Scientist: The target is an HMA domain-containing protein from Rubinisphaera: MLRSLLALSVCLTAASFFATELPAEETVKPTVVHVGEMCGGCANKVHKRFDDDEHVLRVECDIDENTVTFYPASQPYTARYLWVELDEIGKTPTKLIGPDGTFTSEPKK

The starting minibinder is: GLLKEARRIKIPEREKRIIKRVAKIINPGAKDIYIEFYEINDKPYYLYYRIYFKNGKKRRVSVYYKRKPSFREILLTIARSLA

The predicted pose of the binder on its target:
Amino acid sequence: MLRSLLALSVCLTAASFFATELPAEETVKPTVVHVGEMCGGCANKVHKRFDDDEHVLRVECDIDENTVTFYPASQPYTARYLWVELDEIGKTPTKLIGPDGTFTSEPKK
Amino acid sequence: GLLKEARRIKIPEREKRIIKRVAKIINPGAKDIYIEFYEINDKPYYLYYRIYFKNGKKRRVSVYYKRKPSFREILLTIARSLA
Repeated sequence: MLRSLLALSVCLTAASFFATELPAEETVKPTVVHVGEMCGGCANKVHKRFDDDEHVLRVECDIDENTVTFYPASQPYTARYLWVELDEIGKTPTKLIGPDGTFTSEPKK
Repeated sequence: GLLKEARRIKIPEREKRIIKRVAKIINPGAKDIYIEFYEINDKPYYLYYRIYFKNGKKRRVSVYYKRKPSFREILLTIARSLA
């Protein structure tokens, strides 16, 4: 009886832990934007623009690959939104790869 | 700029070892990983990591999280960059 109660408790704890570790945003498709040059200062500009952005859940800057990866919030950005906003802060995109397709120039939408 | 009031959060050595082991499994070209993790005054969290590859290349990545990431989230973030 005691061993059965301990086994049940472990299963319930594991299920609870599993449910809290996989938030929905981890399963959504990111958007990867290639930019001409990414440096430490450039990464700070990107983070400053997007860290409070309601359409963006997370931003990842890869300095050596010259990419910015965006994860969408519940009311997500569009491809055009990311392109235009990056261009405005001086990080003009060269290529954008997202759920709406791949773009090598400013998206229409 | 954004890091002027950042406080470094120490990642336990056991967790660092797990990250390094998983990294080498996913990408056998990975040699080592350097990690910094910070809490910023207004609750964004900053993860910086550098992956060293056996071929001498490196990748430097910075990530902001709007809420504190779990160890699993940090591990998945790094693992995705290696795939």

Every structure and effect here is computed, by comparing predicted interfaces, rather than measured.

The first mutant is P44L/S62A/E73N. Binder P44 has no steady contact, S62 hydrogen-bonds to target H47 and pairs backbones with C61, and E73 sits near the target's like-charged E25 and E26. How does it compare with the start?

Colleague: It is predicted to bind more weakly, with no reliable placement on the target. Alanine gives up the serine hydroxyl, but no single mutation can be blamed.

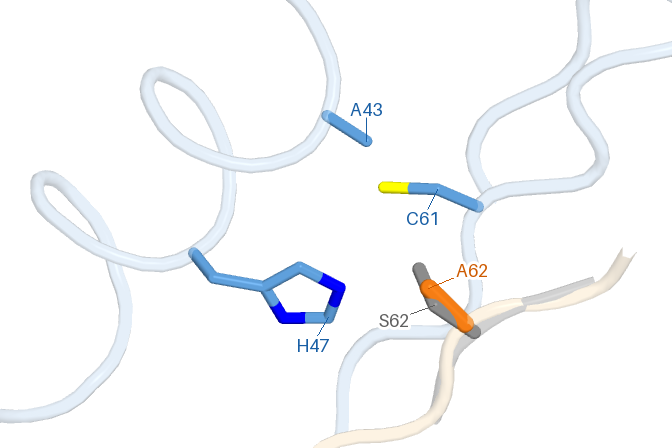
S62A beside target A43, H47 and C61, with old side chains gray, new ones orange and target residues blue. Each close-up shows one of several predicted models, with close polar atoms joined by dashes; only those that persist from model to model count as bonds in the text.

Scientist: In R59E/Y65T/R72Y, the arginines had salt bridges to target D62 and E21, respectively, and Y65 lay against target R58. Is binding tightened or loosened?

Colleague: Greatly loosened, by the look of the prediction, and the pose is uncertain. A glutamate facing target D62 would plausibly turn attraction into repulsion.

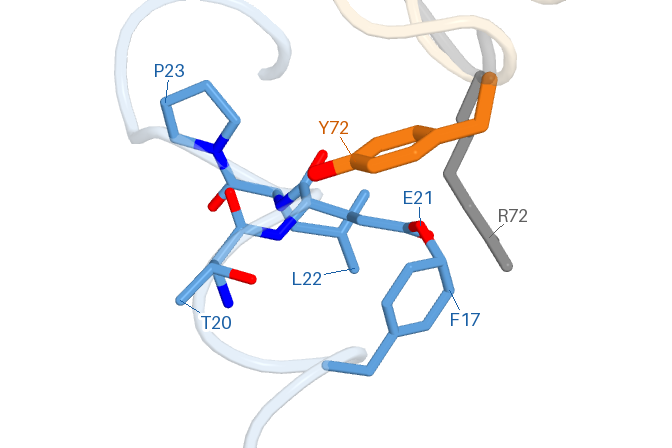
R72Y overlaid on the starting pose, near target E21, L22 and P23.

Scientist: Before I order K58H/S62K/R80F, does it hurt? Binder K58 grazes target D64, S62 bonds to target H47, and R80 bonds to target E26 and Y71.

Colleague: Yes, predicted binding suffers badly, and no convincing complex forms. Lysine may crowd the space beside target H47, and phenylalanine cannot make a salt bridge.

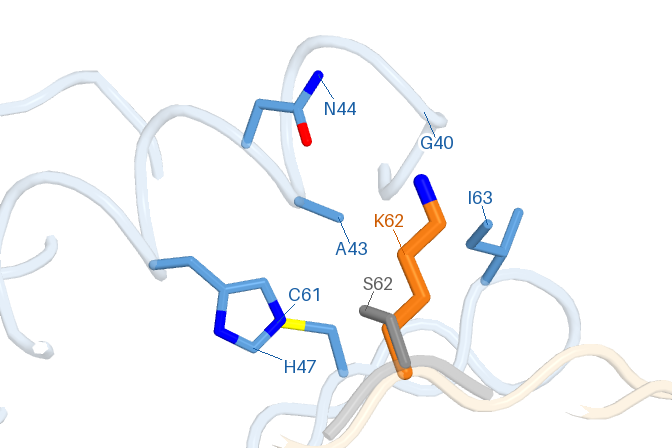
S62K overlaid on the starting pose, among target A43, N44, H47 and C61.

Scientist: Does R60D/V63A/R80K undermine the incumbent, still our starting design? Binder R60 pairs backbones with target I63 and forms a salt bridge with D64. V63 rests on target R58 and E60, and R80 holds target E26.

Colleague: Yes, severely in the model, which cannot place it confidently. Aspartate probably repels target D64, while alanine offers less packing surface.

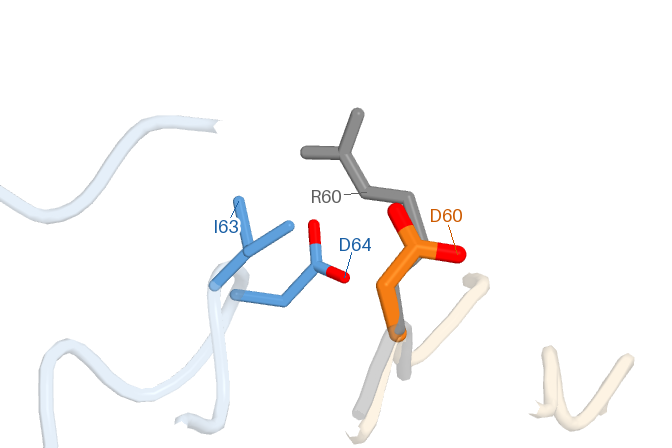
R60D overlaid on the starting pose, beside target I63 and D64.

Scientist: Describe V61K/V63G/R72A. The valines lie against target D62 and target R58 and E60, respectively, while R72 pairs with target E21.

Colleague: Expect weaker binding, without a dependable pose. Valine favors a strand conformation and glycine is flexible, so the binder's pairing strand may become less ordered.

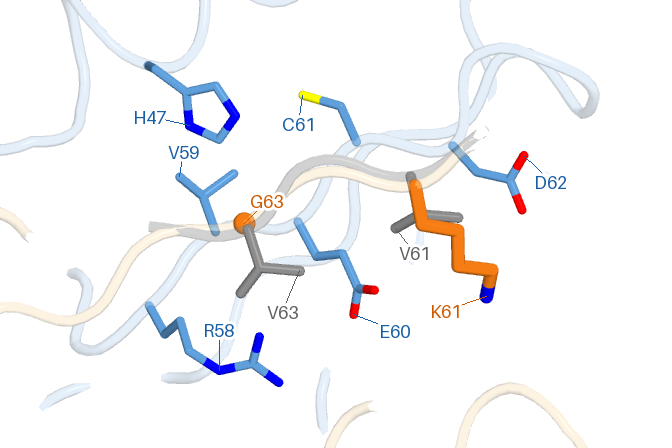
V63G and V61K along the target stretch from R58 to D62.

Scientist: Does K58E/Y64L/R72L tighten or loosen things? Binder K58 skims target D64, and R72 has its bridge to target E21. Y64 leans on target H47 and D51 and pairs backbones with V59.

Colleague: Predicted binding tightens greatly, making this the incumbent. L64 keeps the tyrosine's contacts and adds packing against target V59. E58 still skims target D64, L72 only brushes target E21 and L22, and binder K66 gains contacts with target F50 and D51. Leucine may fit better between the target's helix and strand, though the credit cannot be divided. The E21 bridge appears dispensable.

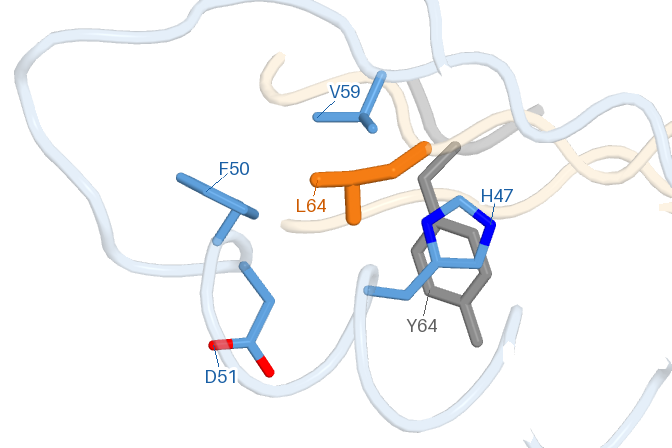
Y64L among target H47, F50, D51 and V59.

Scientist: Would E58H/R67E/R80W hurt? Binder E58 and R67 lightly touch target D64 and L57, respectively. R80 now has salt bridges to target E26 and E60, plus a hydrogen bond to Y71.

Colleague: Yes, computed binding drops sharply and the pose shifts. H58 still grazes target D64, E67 has no steady partner, and W80 merely brushes target Y71. Losing two arginines probably suits this acidic surface poorly.

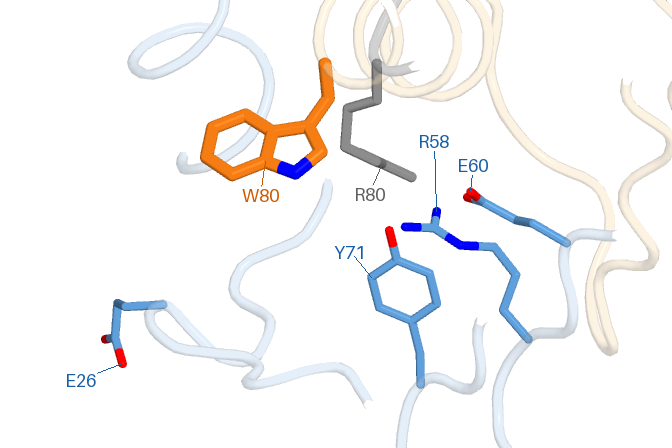
R80W near target E26, R58, E60 and Y71.

Scientist: Does E5H/S62A/E73N undermine the incumbent? Binder E5 has no steady contact, and S62 bonds to target H47 and C61. E73 bridges to target R58 but lies close to E25 and E26.

Colleague: No, it builds on it in the prediction and becomes the incumbent. H5 stays out of contact, A62 keeps the backbone bonds, and N73 hydrogen-bonds to target E26. A neutral amide plausibly relieves repulsion there. S62A and E73N also appeared in the first mutant, so the accompanying residues seem to matter.

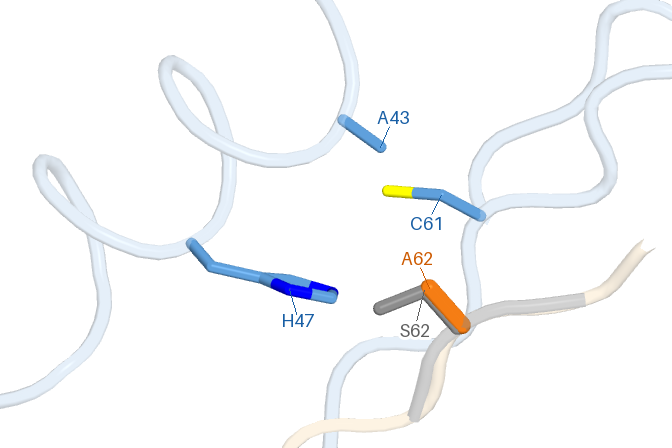
S62A beside target A43, H47 and C61.

Scientist: How does V63T/Y65W/K66D compare? Binder V63 and Y65 flank target R58. K66 hydrogen-bonds to the backbone of target D53, V56 and L57, and lies against D51 and D52.

Colleague: It is modelled as binding far more weakly, in another pose, with the new residues around target P23, A24 and E25. Aspartate cannot donate lysine's side-chain hydrogen bonds and would likely be repelled by the acidic patch.

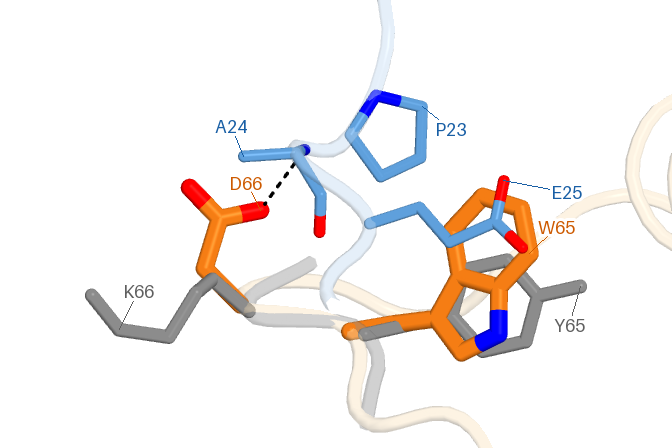
K66D and Y65W near target P23, A24 and E25, with the old binder overlaid on the new pose.

Scientist: Tighter or looser with Y46W/R60L/L64A? Binder Y46 rests on target H47, R60 holds target I63 and D64, and L64 nestles against target H47, D51 and V59.

Colleague: Much looser, the prediction suggests, with no trustworthy pose. Leucine cannot keep the salt bridge to target D64, and alanine probably leaves a gap.

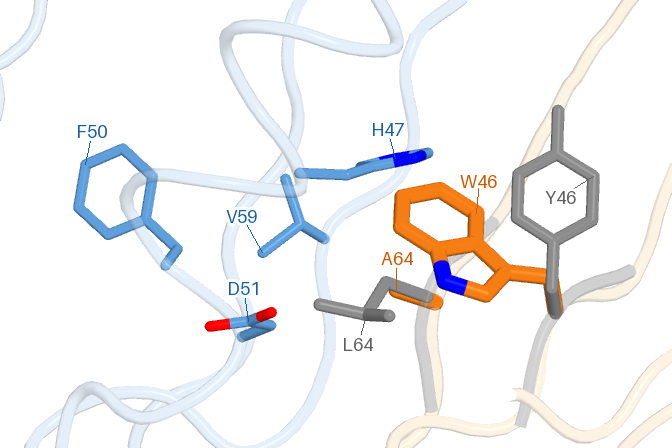
L64A and Y46W overlaid on the incumbent's pose, near target H47, F50, D51 and V59.

Scientist: Is there harm in ordering L2M/R67Q/R80Q? Binder L2 lies on target H47 and K48, R67 brushes target L57, and R80 bonds to target E26.

Colleague: Yes, predicted binding suffers heavily. The binder docks differently, with M2 against target E54, V56 and L57, Q67 free, and Q80 grazing target L22. Glutamine is polar but uncharged, which suggests that the positive charge matters.

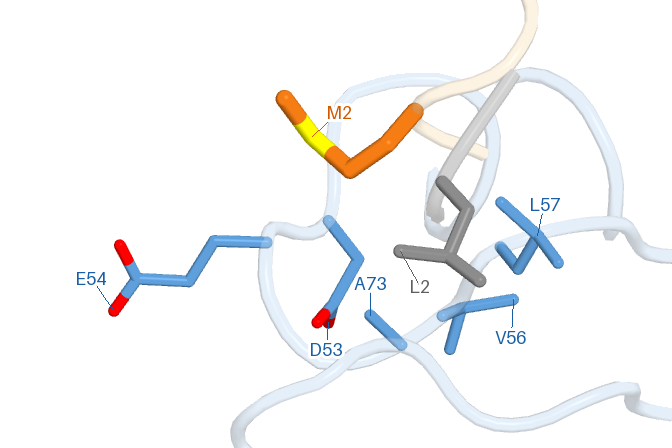
L2M near target E54, V56 and L57, with the old binder overlaid on the new pose.

Scientist: Does R60K/K66E/R67H undermine anything? Binder R60 bridges to target D64, K66 grips the target from D51 to L57, and R67 skims target L57.

Colleague: Yes, the computed loss is large. In a different pose, K60 pairs with target E60, E66 bonds to target A24's backbone, and H67 brushes target P23. An acid at binder position 66 again accompanies relocation, plausibly through repulsion.

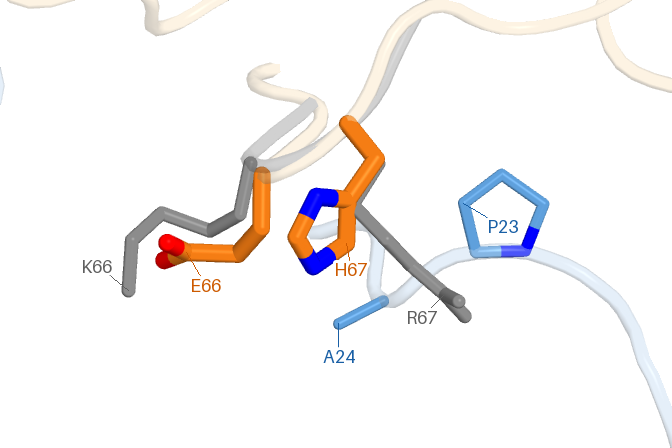
K66E and R67H near target P23 and A24, with the old binder overlaid on the new pose.

Scientist: Describe E58K/L76N/R80Y. Binder E58 grazes target D64, while L76 packs against target E26 and R80 forms a salt bridge with it.

Colleague: It should bind far more weakly, according to the model. The pose shifts and K58 still grazes target D64, but N76 and Y80 have no steady contacts. Binder N73 also loses target E26, so the helix seems to have lost its anchor.

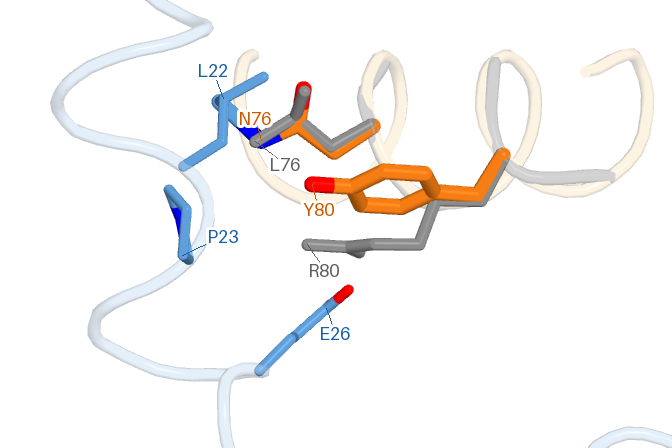
R80Y and L76N near target L22, P23 and E26, with the old binder overlaid on the new pose.

Scientist: Does E58D/L64I/R80Y tighten or loosen binding? The old residues graze target D64, sit against target V59, and hold target E26, respectively.

Colleague: It loosens it greatly in the prediction. The binder shifts, leaving D58 free, I64 against target E26 and V28, and Y80 brushing target C11. Isoleucine's branching may fit poorly, but the lost arginine could equally explain it.

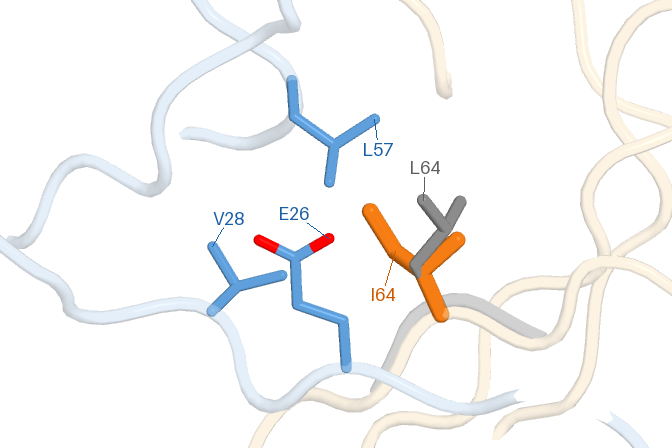
L64I near target E26, V28 and L57, with the old binder overlaid on the new pose.

Scientist: Would R59Y/L76R/T77S hurt? Binder R59 bridges to target D62, L76 rests on target E26, and T77 skims target R58 and E60.

Colleague: Yes, expected binding falls steeply. The pose changes, and none of the new residues finds a steady partner. Adding an arginine elsewhere apparently does not make up for the lost bridge and packing.

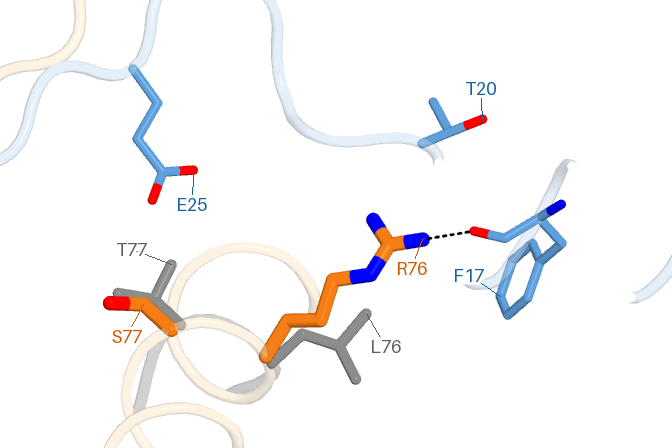
L76R and T77S near target F17, T20 and E25, with the old binder overlaid on the new pose.

Scientist: Does V63G/L64Y/Y65S undermine the incumbent? Binder V63 and Y65 pack around target R58, and L64 pairs with target V59.

Colleague: Yes, it is predicted to do far worse, with no credible placement. The starting design docks with Y64, so stripping the packing from both neighbors seems the likelier cause.

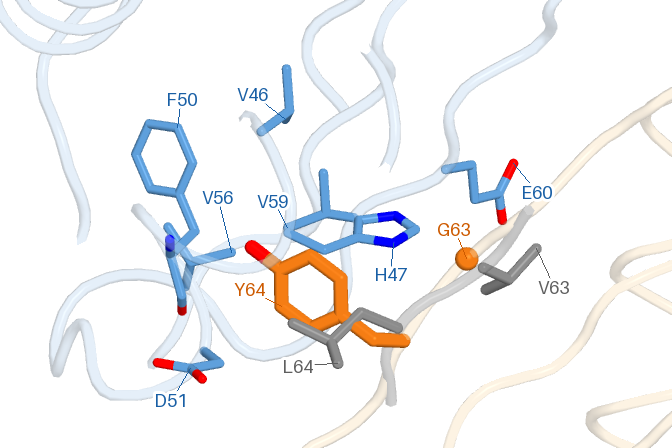
L64Y and V63G overlaid on the incumbent's pose, near target H47, D51, V59 and E60.

Scientist: How does A6G/E15H/E58P compare? Binder A6 and E15 have no steady contacts, and E58 only skims target D64.

Colleague: Its modelled binding is far weaker, in a different pose where none of the three holds the target. Contacts don't explain this. Proline lacks a backbone NH and may distort the pairing strand.

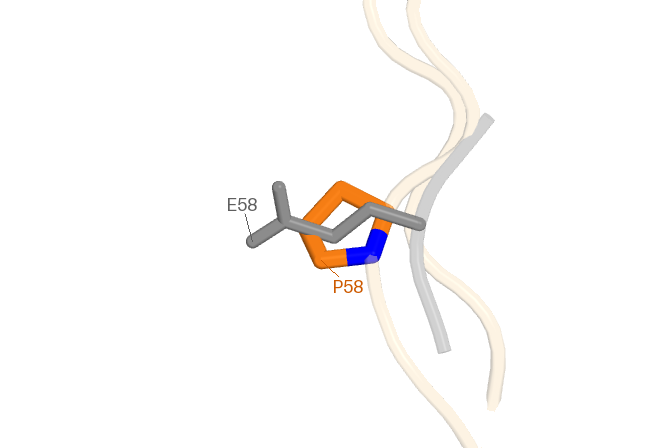
E58P with the old binder overlaid on the new pose, and no target residue near enough to show.

Scientist: With L2P/D42R/P44L, is binding tightened or loosened? Binder L2 rests on target H47 and K48, while D42 and P44 have no steady contacts.

Colleague: Tightened, going by the prediction, so it becomes the incumbent. P2 lies against target N44, R42 stays free, and L44 packs against target D51. Binder K66 regains a bond to target F50's backbone, though L64 loses its packing on target V59. Leucine's added surface may help, as may a more positive charge, but neither is isolated.

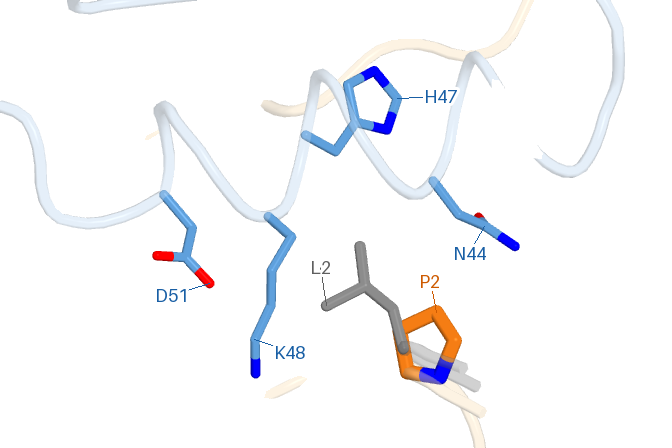
L2P near target N44, H47, K48 and D51.

Scientist: Which design is best overall?

Colleague: That last one, with a confidently modelled interface and far better predicted binding than the start. It carries L2P/E5H/D42R/P44L/K58E/S62A/Y64L/R72L/E73N: GPLKHARRIKIPEREKRIIKRVAKIINPGAKDIYIEFYEINRKLYYLYYRIYFKNGKERRVAVLYKRKPSFLNILLTIARSLA

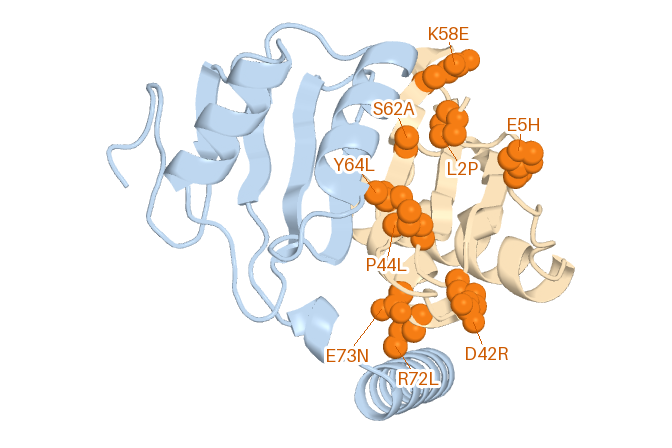
The whole final complex, target pale blue and binder pale orange, with side chains changed from the start as orange spheres.

Scientist: What does this target want from a binder?

Colleague: The predictions favor a binder strand that pairs backbones with target L57, V59, C61 and I63. Along it, they favor valines at binder positions 61 and 63, a small residue at 62, leucine at 64 and tyrosine at 65. Binder Y46 and L44 add packing against target H47 and D51.

Around that core, they favor positive charges: binder R59 facing target D62, R60 facing target D64, K66 reaching the backbone near target D53, and R80 facing target E26. Neutral N73 and hydrophobic L76 complete the binder's hold on target E26.

They disfavor acids at binder positions 59, 60 and 66, replacing R80, and glycine or proline in the pairing strand. Since the mutations always come in threes, each single-position preference remains an inference.